# Fitting a nanobody to a mixed polar and nonpolar surface

A surface that mixes small alanines, aromatic rings and charged side chains poses two problems at once: a binder must cover the nonpolar patches closely while leaving every polar group with a partner or with access to water. The site considered here belonged to 2-polyprenyl-6-hydroxyphenyl methylase/3-demethylubiquinone-9 3-methyltransferase from Lewinellaceae, and the binder was a nanobody. All structures and effects on binding were computed, and none was measured.

Target sequence: MGKSSLSWRWRVAQSLEHRWWRRYLHGQSPRAYLTAKNEYWRKLLAQLDWPVEDGLRVLDAGCGPAGIFMHLHDRQRVTAVDPLLSRYESLDIFARNRYPDVDFRELPLEQLVPAAPFDAIYCINAINHVSDWAGSLDALTAAARPGTRLLLTSDVHRHDWLQPVFRMLPGDLLHPQQHAATDYRTALTSRGWTIGREEVLRTERIFVYRAWVCTFEPSIPAG

Starting nanobody: QVQLVESGGGLVQAGGSLRLSCAASGSIFVLIDKGWYRQAPGKQRELVATISIDGDTDYADSVKGRFTISRDNAKNTVYLQMNSLKPEDTAVYYCRHDDLFFTDIFVYWGQGTQVTVSS

Predicted starting complex, target first:
């Protein structure tokens, strides 16, 4: 029932996201776009001083058709999760067989049950598009072990006091999960994540793109 | 939060050359496409040249063979070398940068630089 209460907005958001990709890519060189995305990943990690250590087991949660897996696949053991992978195969920029070493899983993030925890988790501008925000954060946490690093990013409305109005507007249907920066901090810390770094990556007219660099350091209750 | 600064315009005699520069600064992430446009008095703004992140170029027919667009990704700068200038090249020249941030493309325009070609 909880998923059903957000189901129509989520389904509309997923449909609009797919149509956006088709419209966007009609006028673009797939090669130029992928070159630009590789540079985007390099610059993002450099700006956050995020190391890419060879051989680590890593999760690209909500990876999209040009997710960070494309940058990491030849150095790390990548699992890439997204509910729309089969739909992305219709785009000129994505084919799973281009990345034979990546473990692609087509499912919603909240349904991921990994065989072993990851050394690092990337959830980059993905959590704001899921049907179950809290369940997705629980899934990320369940995929961690003490010391696991998390890079979480999300675009948040600049004016939190306008969030109820934006939720009613058709133009904001691509963001079914609209939570304030304080909600992200509380949700991460309450699950055992220590936020070592919180940064504004970019400010636009109605959105602020934020990054949280976290380490999983759960407390052991005295009993 | 991106600022574009054009330079290199001015007055030049027909047959001469000018080199325009456009440096981008601010919250730039990845410049996927860069271009030059121009607007003559009383006319609509028109495309002059574009260059992609991969170096692929496209030119208006009226400038092919005379103008060359290039880019310096380390400096976030685009250049337009204009040779064999004609009076009909007189216009305000605007640079345009397309900035990729995650999945979004943000379009920025410069303030313009005047190029005047005297006969």
């Amino acid at each position: 029932m909880g998923k059903s209460s957000l189901s129509w907005r989520w389904r509309v958001a997923q449909s609009l996201e797919h149509r956006w990709w088709r419209r966007y890519l009609h006028g673009q060189s797939p090669r130029a776009y992928l070159t630009a995305k590789n540079e985007y990943w390099r610059k993002l990690l450099a700006q956050l001083d995020w190391p890419v250590e060879d051989g680590l087991r890593v999760l690209d949660a909500g990876c999209g058709p040009a997710g960070i897996f494309m940058h990491l696949h030849d150095r790390q053991r990548v699992t890439a999760v997204d509910p729309l992978l089969s739909r992305y195969e219709s785009l000129d920029i994505f084919a799973r067989n281009r990345y034979p070493d990546v473990d692609f899983r087509e499912l919603p993030l909240e349904q991921l049950v990994p065989a072993a925890p990851f050394d690092a988790i990337y959830c980059i501008n993905a959590i704001n598009h899921v049907s179950d925000w809290a369940g997705s954060l629980d899934a990320l946490t369940a995929a961690a072990r003490p010391g696991t690093r998390l890079l979480l990013t999300s675009d948040v409305h600049r004016h939190d006091w306008l969030q109820p109005v934006f939720r009613m507007l058709p133009g904001d249907l691509l963001h079914p999960q609209q939570h304030a920066a304080t909600d992200y901090r509380t949700a991460l810390t309450s699950r055992g994540w220590t936020i070592g770094r919180e940064e504004v990556l970019r400010t636009e007219r109605i959105f602020v793109y934020r990054a949280w660099v976290c380490t999983f350091e759960p407390s052991i209750p005295a009993g | 939060q991106v600022q574009l600064v054009e330079s290199g315009g001015g007055l030049v005699q027909a047959g001469g050359s000018l080199r325009l520069s456009c440096a981008a600064s601010g919250s730039i992430f990845v410049l996927i496409d860069k271009g030059w446009y121009r607007q003559a008095p009383g006319k609509q703004r028109e495309l002059v040249a574009t260059i992609s992140i991969d170096g692929d170029t496209d030119y208006a027919d009226s400038v092919k063979g005379r103008f060359t667009i290039s880019r310096d990704n380390a400096k976030n700068t685009v250049y337009l070398q204009m040779n064999s200038l004609k009076p009909e090249d007189t216009a305000v020249y605007y640079c345009r940068h397309d900035d990729l941030f995650f999945t979004d493309i943000f379009v920025y325009w410069g303030q313009g630089t005047q190029v005047t070609v005297s006969s």

Residues are numbered sequentially along each chain, without an antibody numbering scheme. In the starting model, the binder's CDR1 and CDR2 loops lay along a target helix beginning near Arg31, while CDR3 reached from that helix toward target Trp21 and Arg202. Each variant was made from the running best and compared with it.

## Around target Ala36 and Lys37

The Asp99→Gly/Leu100→Gln variant was predicted to diminish binding severely. Binder Asp99 had formed a salt bridge with target Arg202, and Leu100 had rested against target Tyr33, Ala36 and Lys37. The variant could not be placed reliably, so its contacts were unknown. Losing a charge pair, loosening the loop and making a hydrophobic contact polar were all plausible costs.

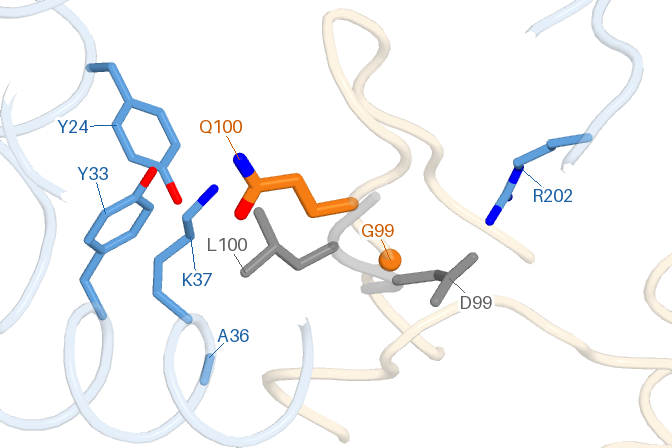
Asp99→Gly/Leu100→Gln is laid onto the earlier design's pose, with old side chains gray, new ones orange, and target residues, including Ala36, Lys37 and Arg202, blue. In every panel, a dashed line is a polar contact in that particular model; only those that persist from model to model count as bonds in the text.

Ile32→Val was computed to be unfavorable. Isoleucine had touched target Tyr33 and Ala36, whereas valine, shorter by one carbon, reached only Ala36, and the binder shifted. The missing carbon had probably helped seat CDR1 on the helix.

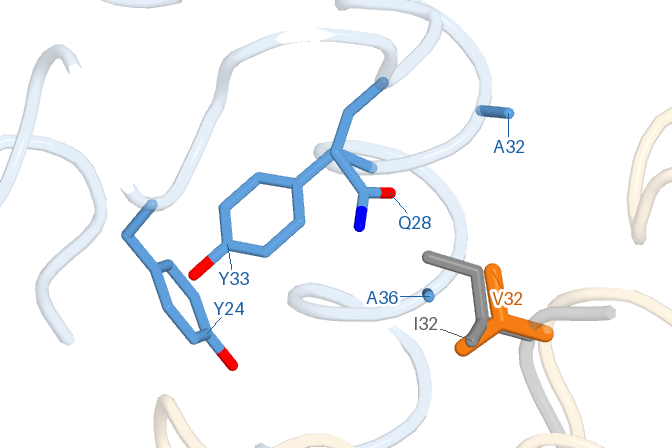
Ile32→Val is shown beside target Ala32, Tyr33 and Ala36.

Together, Ile32→Leu/Ile105→Asn were predicted to destabilize the complex. Binder residue 32 left target Tyr33 and Ala36 for His26 and Gln28, while residue 105 moved from target Tyr24 to His26. The backbone of binder Thr103 gained a hydrogen bond to that histidine, but binder Phe29 lost its packing against target Lys43. The new contacts apparently did not repay those surrendered.

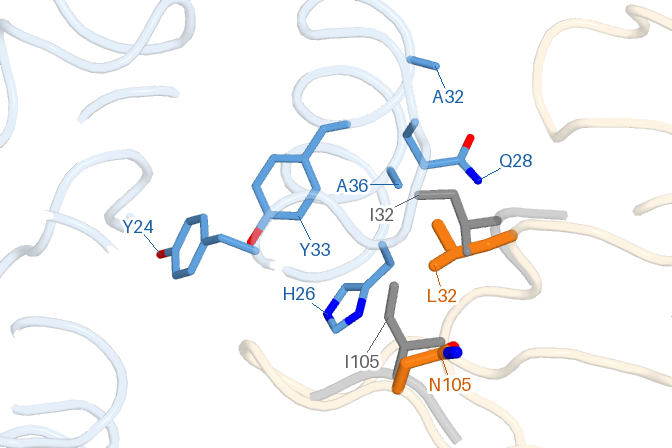
Ile32→Leu/Ile105→Asn appears with target Tyr24, His26, Gln28, Tyr33 and Ala36.

For Ser27→Arg/Leu100→Val, the predicted effect was deleterious. Binder residue 27 exchanged a backbone hydrogen bond to target Arg202 for bonds to the backbone of target Val200 and Leu201. Valine only grazed target Ala36, Lys37 and Tyr40, on the helix where leucine had sat firmly. Its shorter reach was a possible cause, although neither replacement was tested alone.

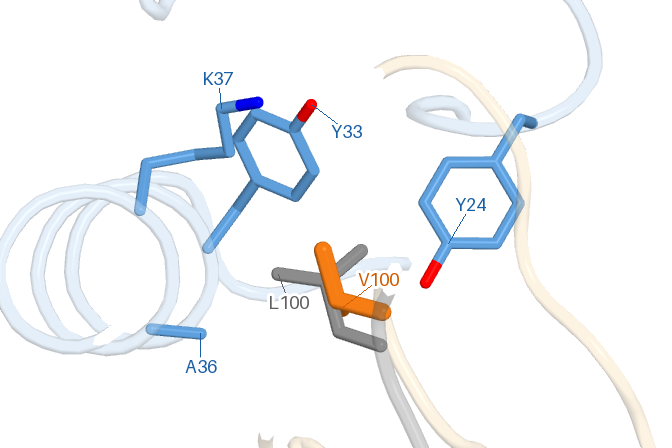
Leu100→Val is drawn with target Tyr33, Ala36 and Lys37.

Thr103→Asp was predicted to boost binding, and this variant displaced the starting design as the running best. Threonine had leaned against target Trp20 and Trp21. Aspartate kept the Trp21 contact and formed a salt bridge with target Lys37. A short acidic side chain seemed to suit this position because it could pair with the lysine while adding little bulk.

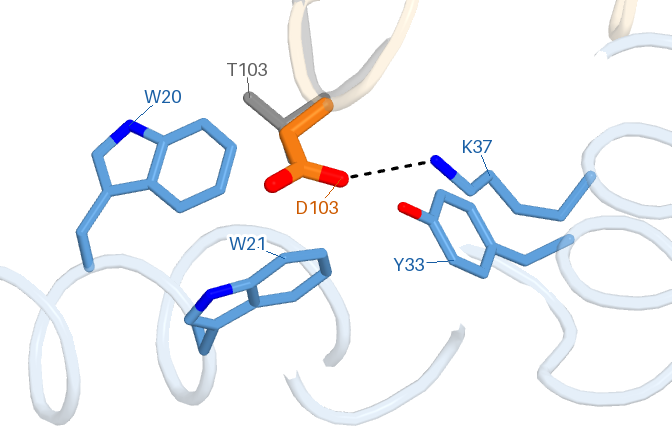
Thr103→Asp is shown among target Trp20, Trp21, Tyr33 and Lys37.

## The target loops at Gln28 and Glu204

The charge reversal Asp33→Arg was computed to be favorable and was carried forward. The binder's aspartate had scarcely reached target Gln28, whereas arginine hydrogen-bonded to Gln28 and to the backbone of target Gly27. Its length and hydrogen-bond donors probably let it span the gap to this loop, outweighing the loss of a salt bridge between binder Asp56 and target Arg31.

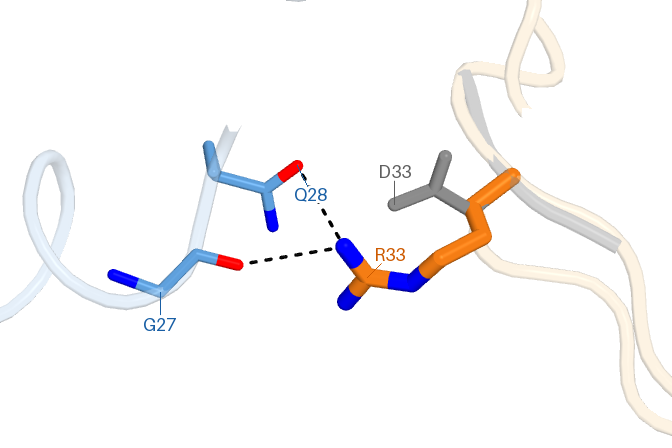
Asp33→Arg appears beside target Gly27 and Gln28.

Phe106→Tyr was predicted to be neutral and was not retained. The ring stayed against target Arg202 and Glu204, lost contact with Tyr209, and gained a hydrogen bond to Glu204. Binder Ile32 and Arg33 also settled against target Gln28. A hydrogen bond formed in competition with water often yields little, which may have been the case here.

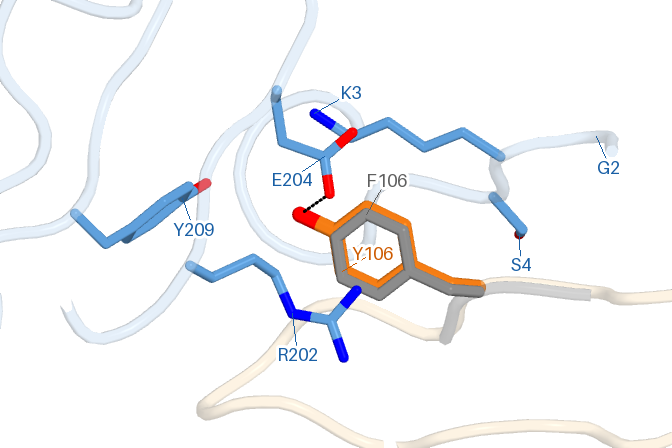
Phe106→Tyr is drawn with target residues including Arg202, Glu204 and Tyr209.

## The helix near target Lys43

Ile28→Trp/Ser52→Ala was predicted to stabilize the complex, and both replacements entered the running best. Binder Ile28 had made no persistent contact, but Trp28 hydrogen-bonded through its backbone to target Lys43. Residue 52 brushed target Ala32 before and after, and binder Ile32 gained contact with target Gln28. Because the new bond involved the backbone, a change in loop conformation was plausible, but neither replacement could be credited alone.

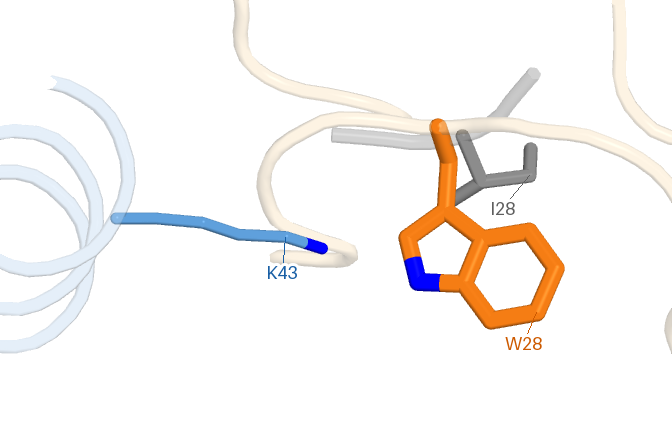
Ile28→Trp is shown next to target Lys43.

With Phe29→Tyr/Asp104→His, predicted binding was essentially unchanged, and the running best stood. Tyrosine preserved the contacts with target Tyr40, Lys43 and Leu44, and hydrogen-bonded to Gln47, which phenylalanine had simply lain against. Histidine rested on target Tyr209, where aspartate had only skimmed that residue and Trp20. The effects may have been small or may have cancelled.

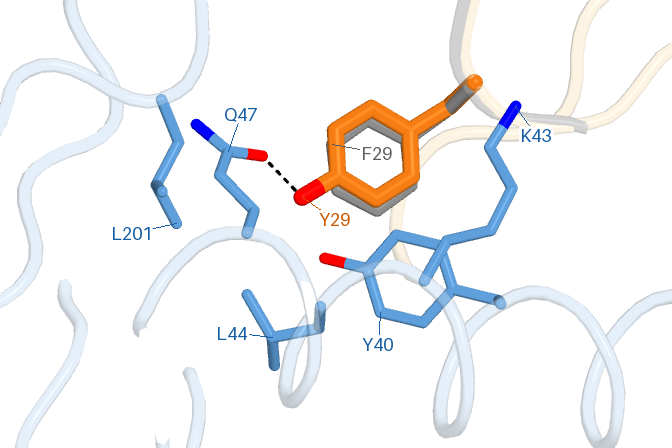
Phe29→Tyr appears with target Tyr40, Lys43, Leu44 and Gln47.

## The helix near target Ala32

Asp54→Met was computed to be strongly unfavorable. Aspartate had lain against target Arg31 and Ala32 and hydrogen-bonded to the Ala32 backbone. Methionine touched target Ala32 and Thr35 but made no such bond. Elsewhere, binder Arg33 lost its bond to target Gln28, and binder Asp103 left target Trp21 for Trp8. Removing a short polar anchor seemed to disturb the interface well beyond CDR2.

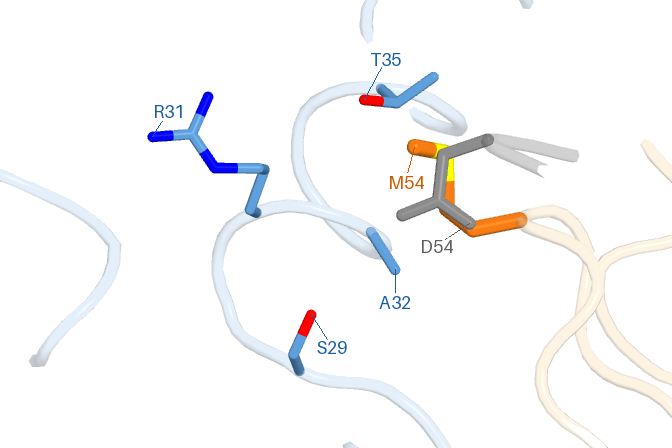
Asp54→Met is drawn beside target Arg31, Ala32 and Thr35.

The Ile53→Tyr/Phe106→Tyr variant was predicted to diminish binding. Binder Tyr53 kept target Thr35 and Ala36, lost Ala32, and made a backbone hydrogen bond to Gln28, while residue 106 kept its partners. The nanobody shifted, breaking the bonds from its Arg33 to target Gln28 and from its Asp103 to target Tyr33. Since Phe106→Tyr alone had appeared neutral, the bulky ring at 53 was the likelier cause.

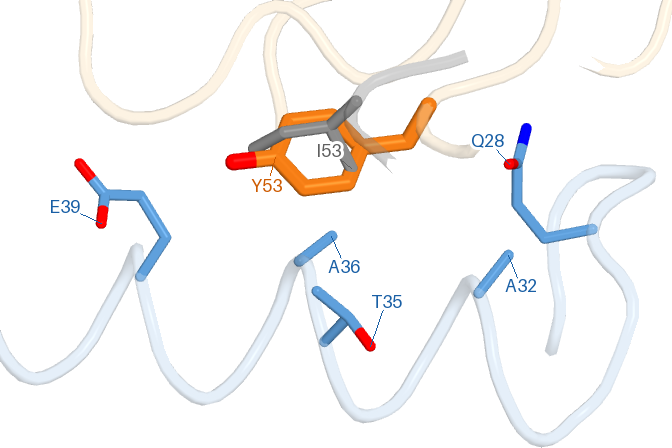
Ile53→Tyr is shown with target Gln28, Ala32, Thr35 and Ala36.

On its own, Ile32→Leu was predicted to be deleterious. In the running best, isoleucine contacted target Gln28, Ala32, Tyr33 and Ala36. Leucine retained only the alanines, and binder Ile105 also parted from target Gln28. Taken with the valine variant, this suggested that the site needed both the length of isoleucine and its branch near the backbone.

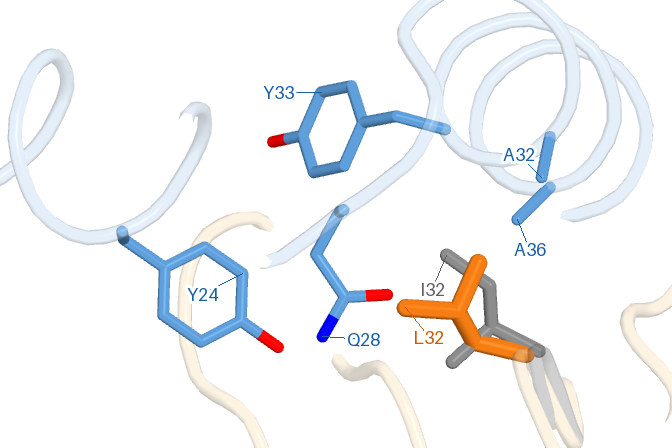
Ile32→Leu appears among target Gln28, Ala32, Tyr33 and Ala36.

## Around target Tyr40

Phe102→Glu was computed to be neutral and was not adopted. Phenylalanine had nestled among target Tyr40, Trp41, Ile124 and Asn125. Glutamate kept Tyr40 and Asn125, added Tyr209, and preserved the backbone hydrogen bond to target Lys37. Binder Gln1 also gained a bond to the backbone of target Thr203. The contacts did not fully explain why so large a chemical change was tolerated.

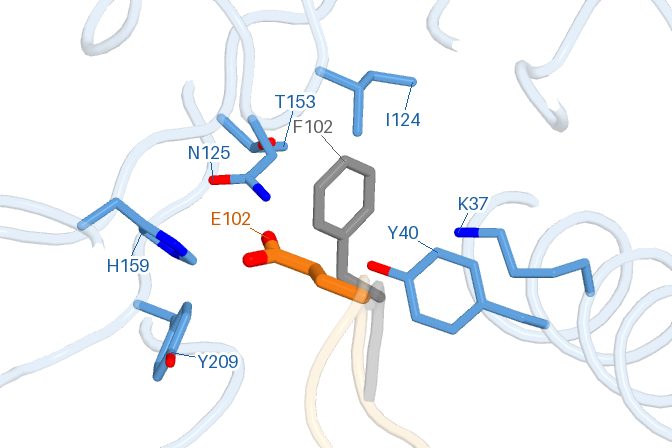
Phe102→Glu is drawn with target Lys37, Tyr40, Ile124, Asn125 and Tyr209.

Phe29→Ser/Lys34→Met left predicted binding about the same, so neither replacement was kept. Serine gave up the ring's contacts with target Tyr40, Lys43, Leu44 and Gln47 but maintained the backbone hydrogen bond to Lys43. Binder Trp28 came to rest against target Lys43 and Gln47, perhaps compensating. Binder residue 34 made no lasting contact in either form.

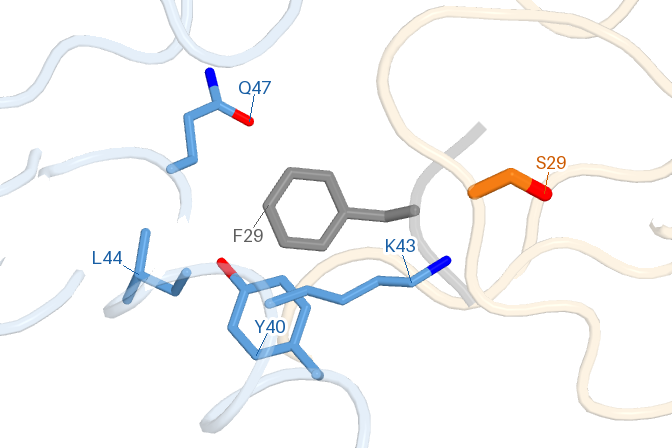
Phe29→Ser is shown beside target Tyr40, Lys43, Leu44 and Gln47.

## Along the helix from target Arg31 to Tyr40

A large destabilization of the complex was predicted for Ile53→Leu/Asp98→Glu. Isoleucine had covered target Ala32, Thr35 and Ala36, but leucine met only Ala36. Binder residue 98 lost its marginal contact with target Gln28, and binder Arg33 lost its hydrogen bond there. Altered branching at 53 may have spoiled the fit, although a contribution from the longer acid could not be excluded.

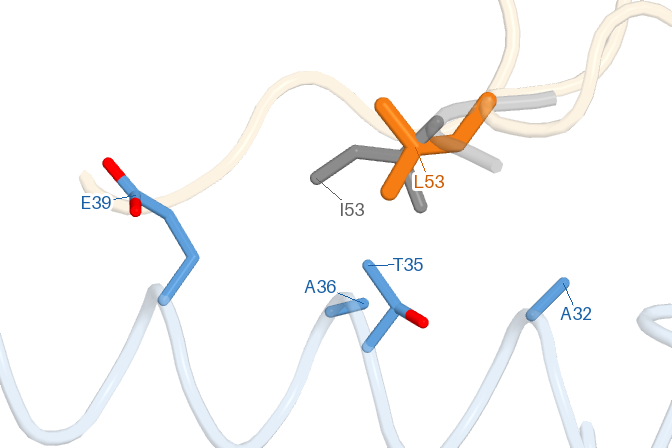
Ile53→Leu appears with target Ala32, Thr35 and Ala36.

Asp54→Ser was computed to be unfavorable. Serine stayed against target Arg31 and Ala32, but a bond from its own backbone to Arg31 took the place of the bond to the Ala32 backbone. Binder Asp56 regained its salt bridge with target Arg31, while binder Ile53 lost target Ala32 and binder Asp103 lost target Trp21. A small polar residue apparently imitated aspartate better than methionine had, though incompletely.

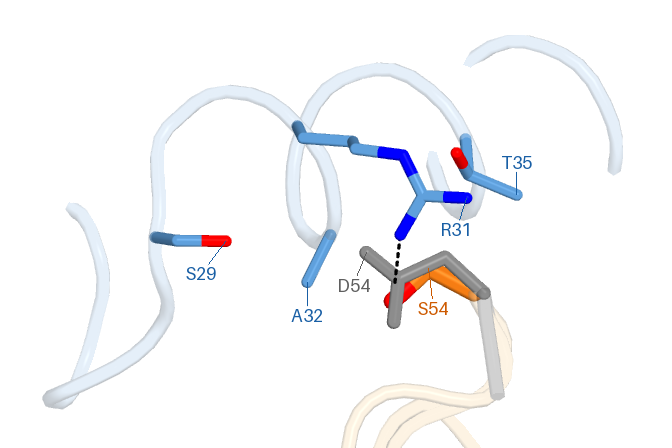
Asp54→Ser is drawn near target Arg31, Ala32 and Thr35.

Val30→Trp was predicted to be highly deleterious. Valine had fitted against target Ala36, Glu39 and Tyr40, whereas tryptophan found no stable contact. Binder Phe29 lost its backbone bond to target Lys43, and binder Ile32 separated from target Tyr33 and Ala36. The indole was probably too large for the space and displaced CDR1 from the helix.

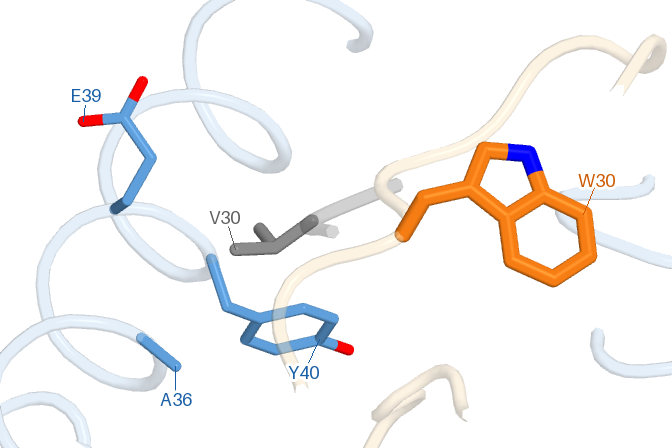
Val30→Trp is shown with target Ala36, Glu39 and Tyr40.

## The interface as a whole

The best design overall carried Ile28→Trp/Asp33→Arg/Ser52→Ala/Thr103→Asp. It was predicted to bind far better than the starting nanobody, and its interface was modelled with confidence.

Final nanobody: QVQLVESGGGLVQAGGSLRLSCAASGSWFVLIRKGWYRQAPGKQRELVATIAIDGDTDYADSVKGRFTISRDNAKNTVYLQMNSLKPEDTAVYYCRHDDLFFDDIFVYWGQGTQVTVSS

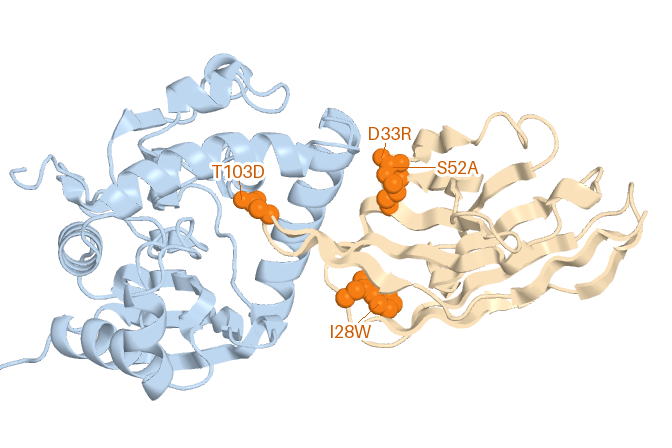
The final complex is shown with the target pale blue, the binder pale orange, and the side chains that differ from the start as orange spheres.

The predictions favored compact, β-branched side chains against the target helix around Ala36, namely binder Val30, Ile32 and Ile53. Nearby, they favored polar residues matched to specific partners: binder Asp54 to the backbone of target Ala32, binder Arg33 to target Gln28, and binder Asp103 to target Lys37. In the binder, Trp28 and Ala52 were supported only as a pair, and the case for keeping Asp99 and Leu100 also rested on paired replacements.

Binder positions 29, 102 and 106 appeared more permissive, the first two perhaps because their backbone hydrogen bonds survived replacement. Binder Phe101 and Tyr108 both contacted target Arg202 but were never varied. The predictions argued against large aromatic rings at binder position 30 and probably 53, against shortening or rebranching Ile32, and against giving up Asp54, especially for a long hydrophobic side chain.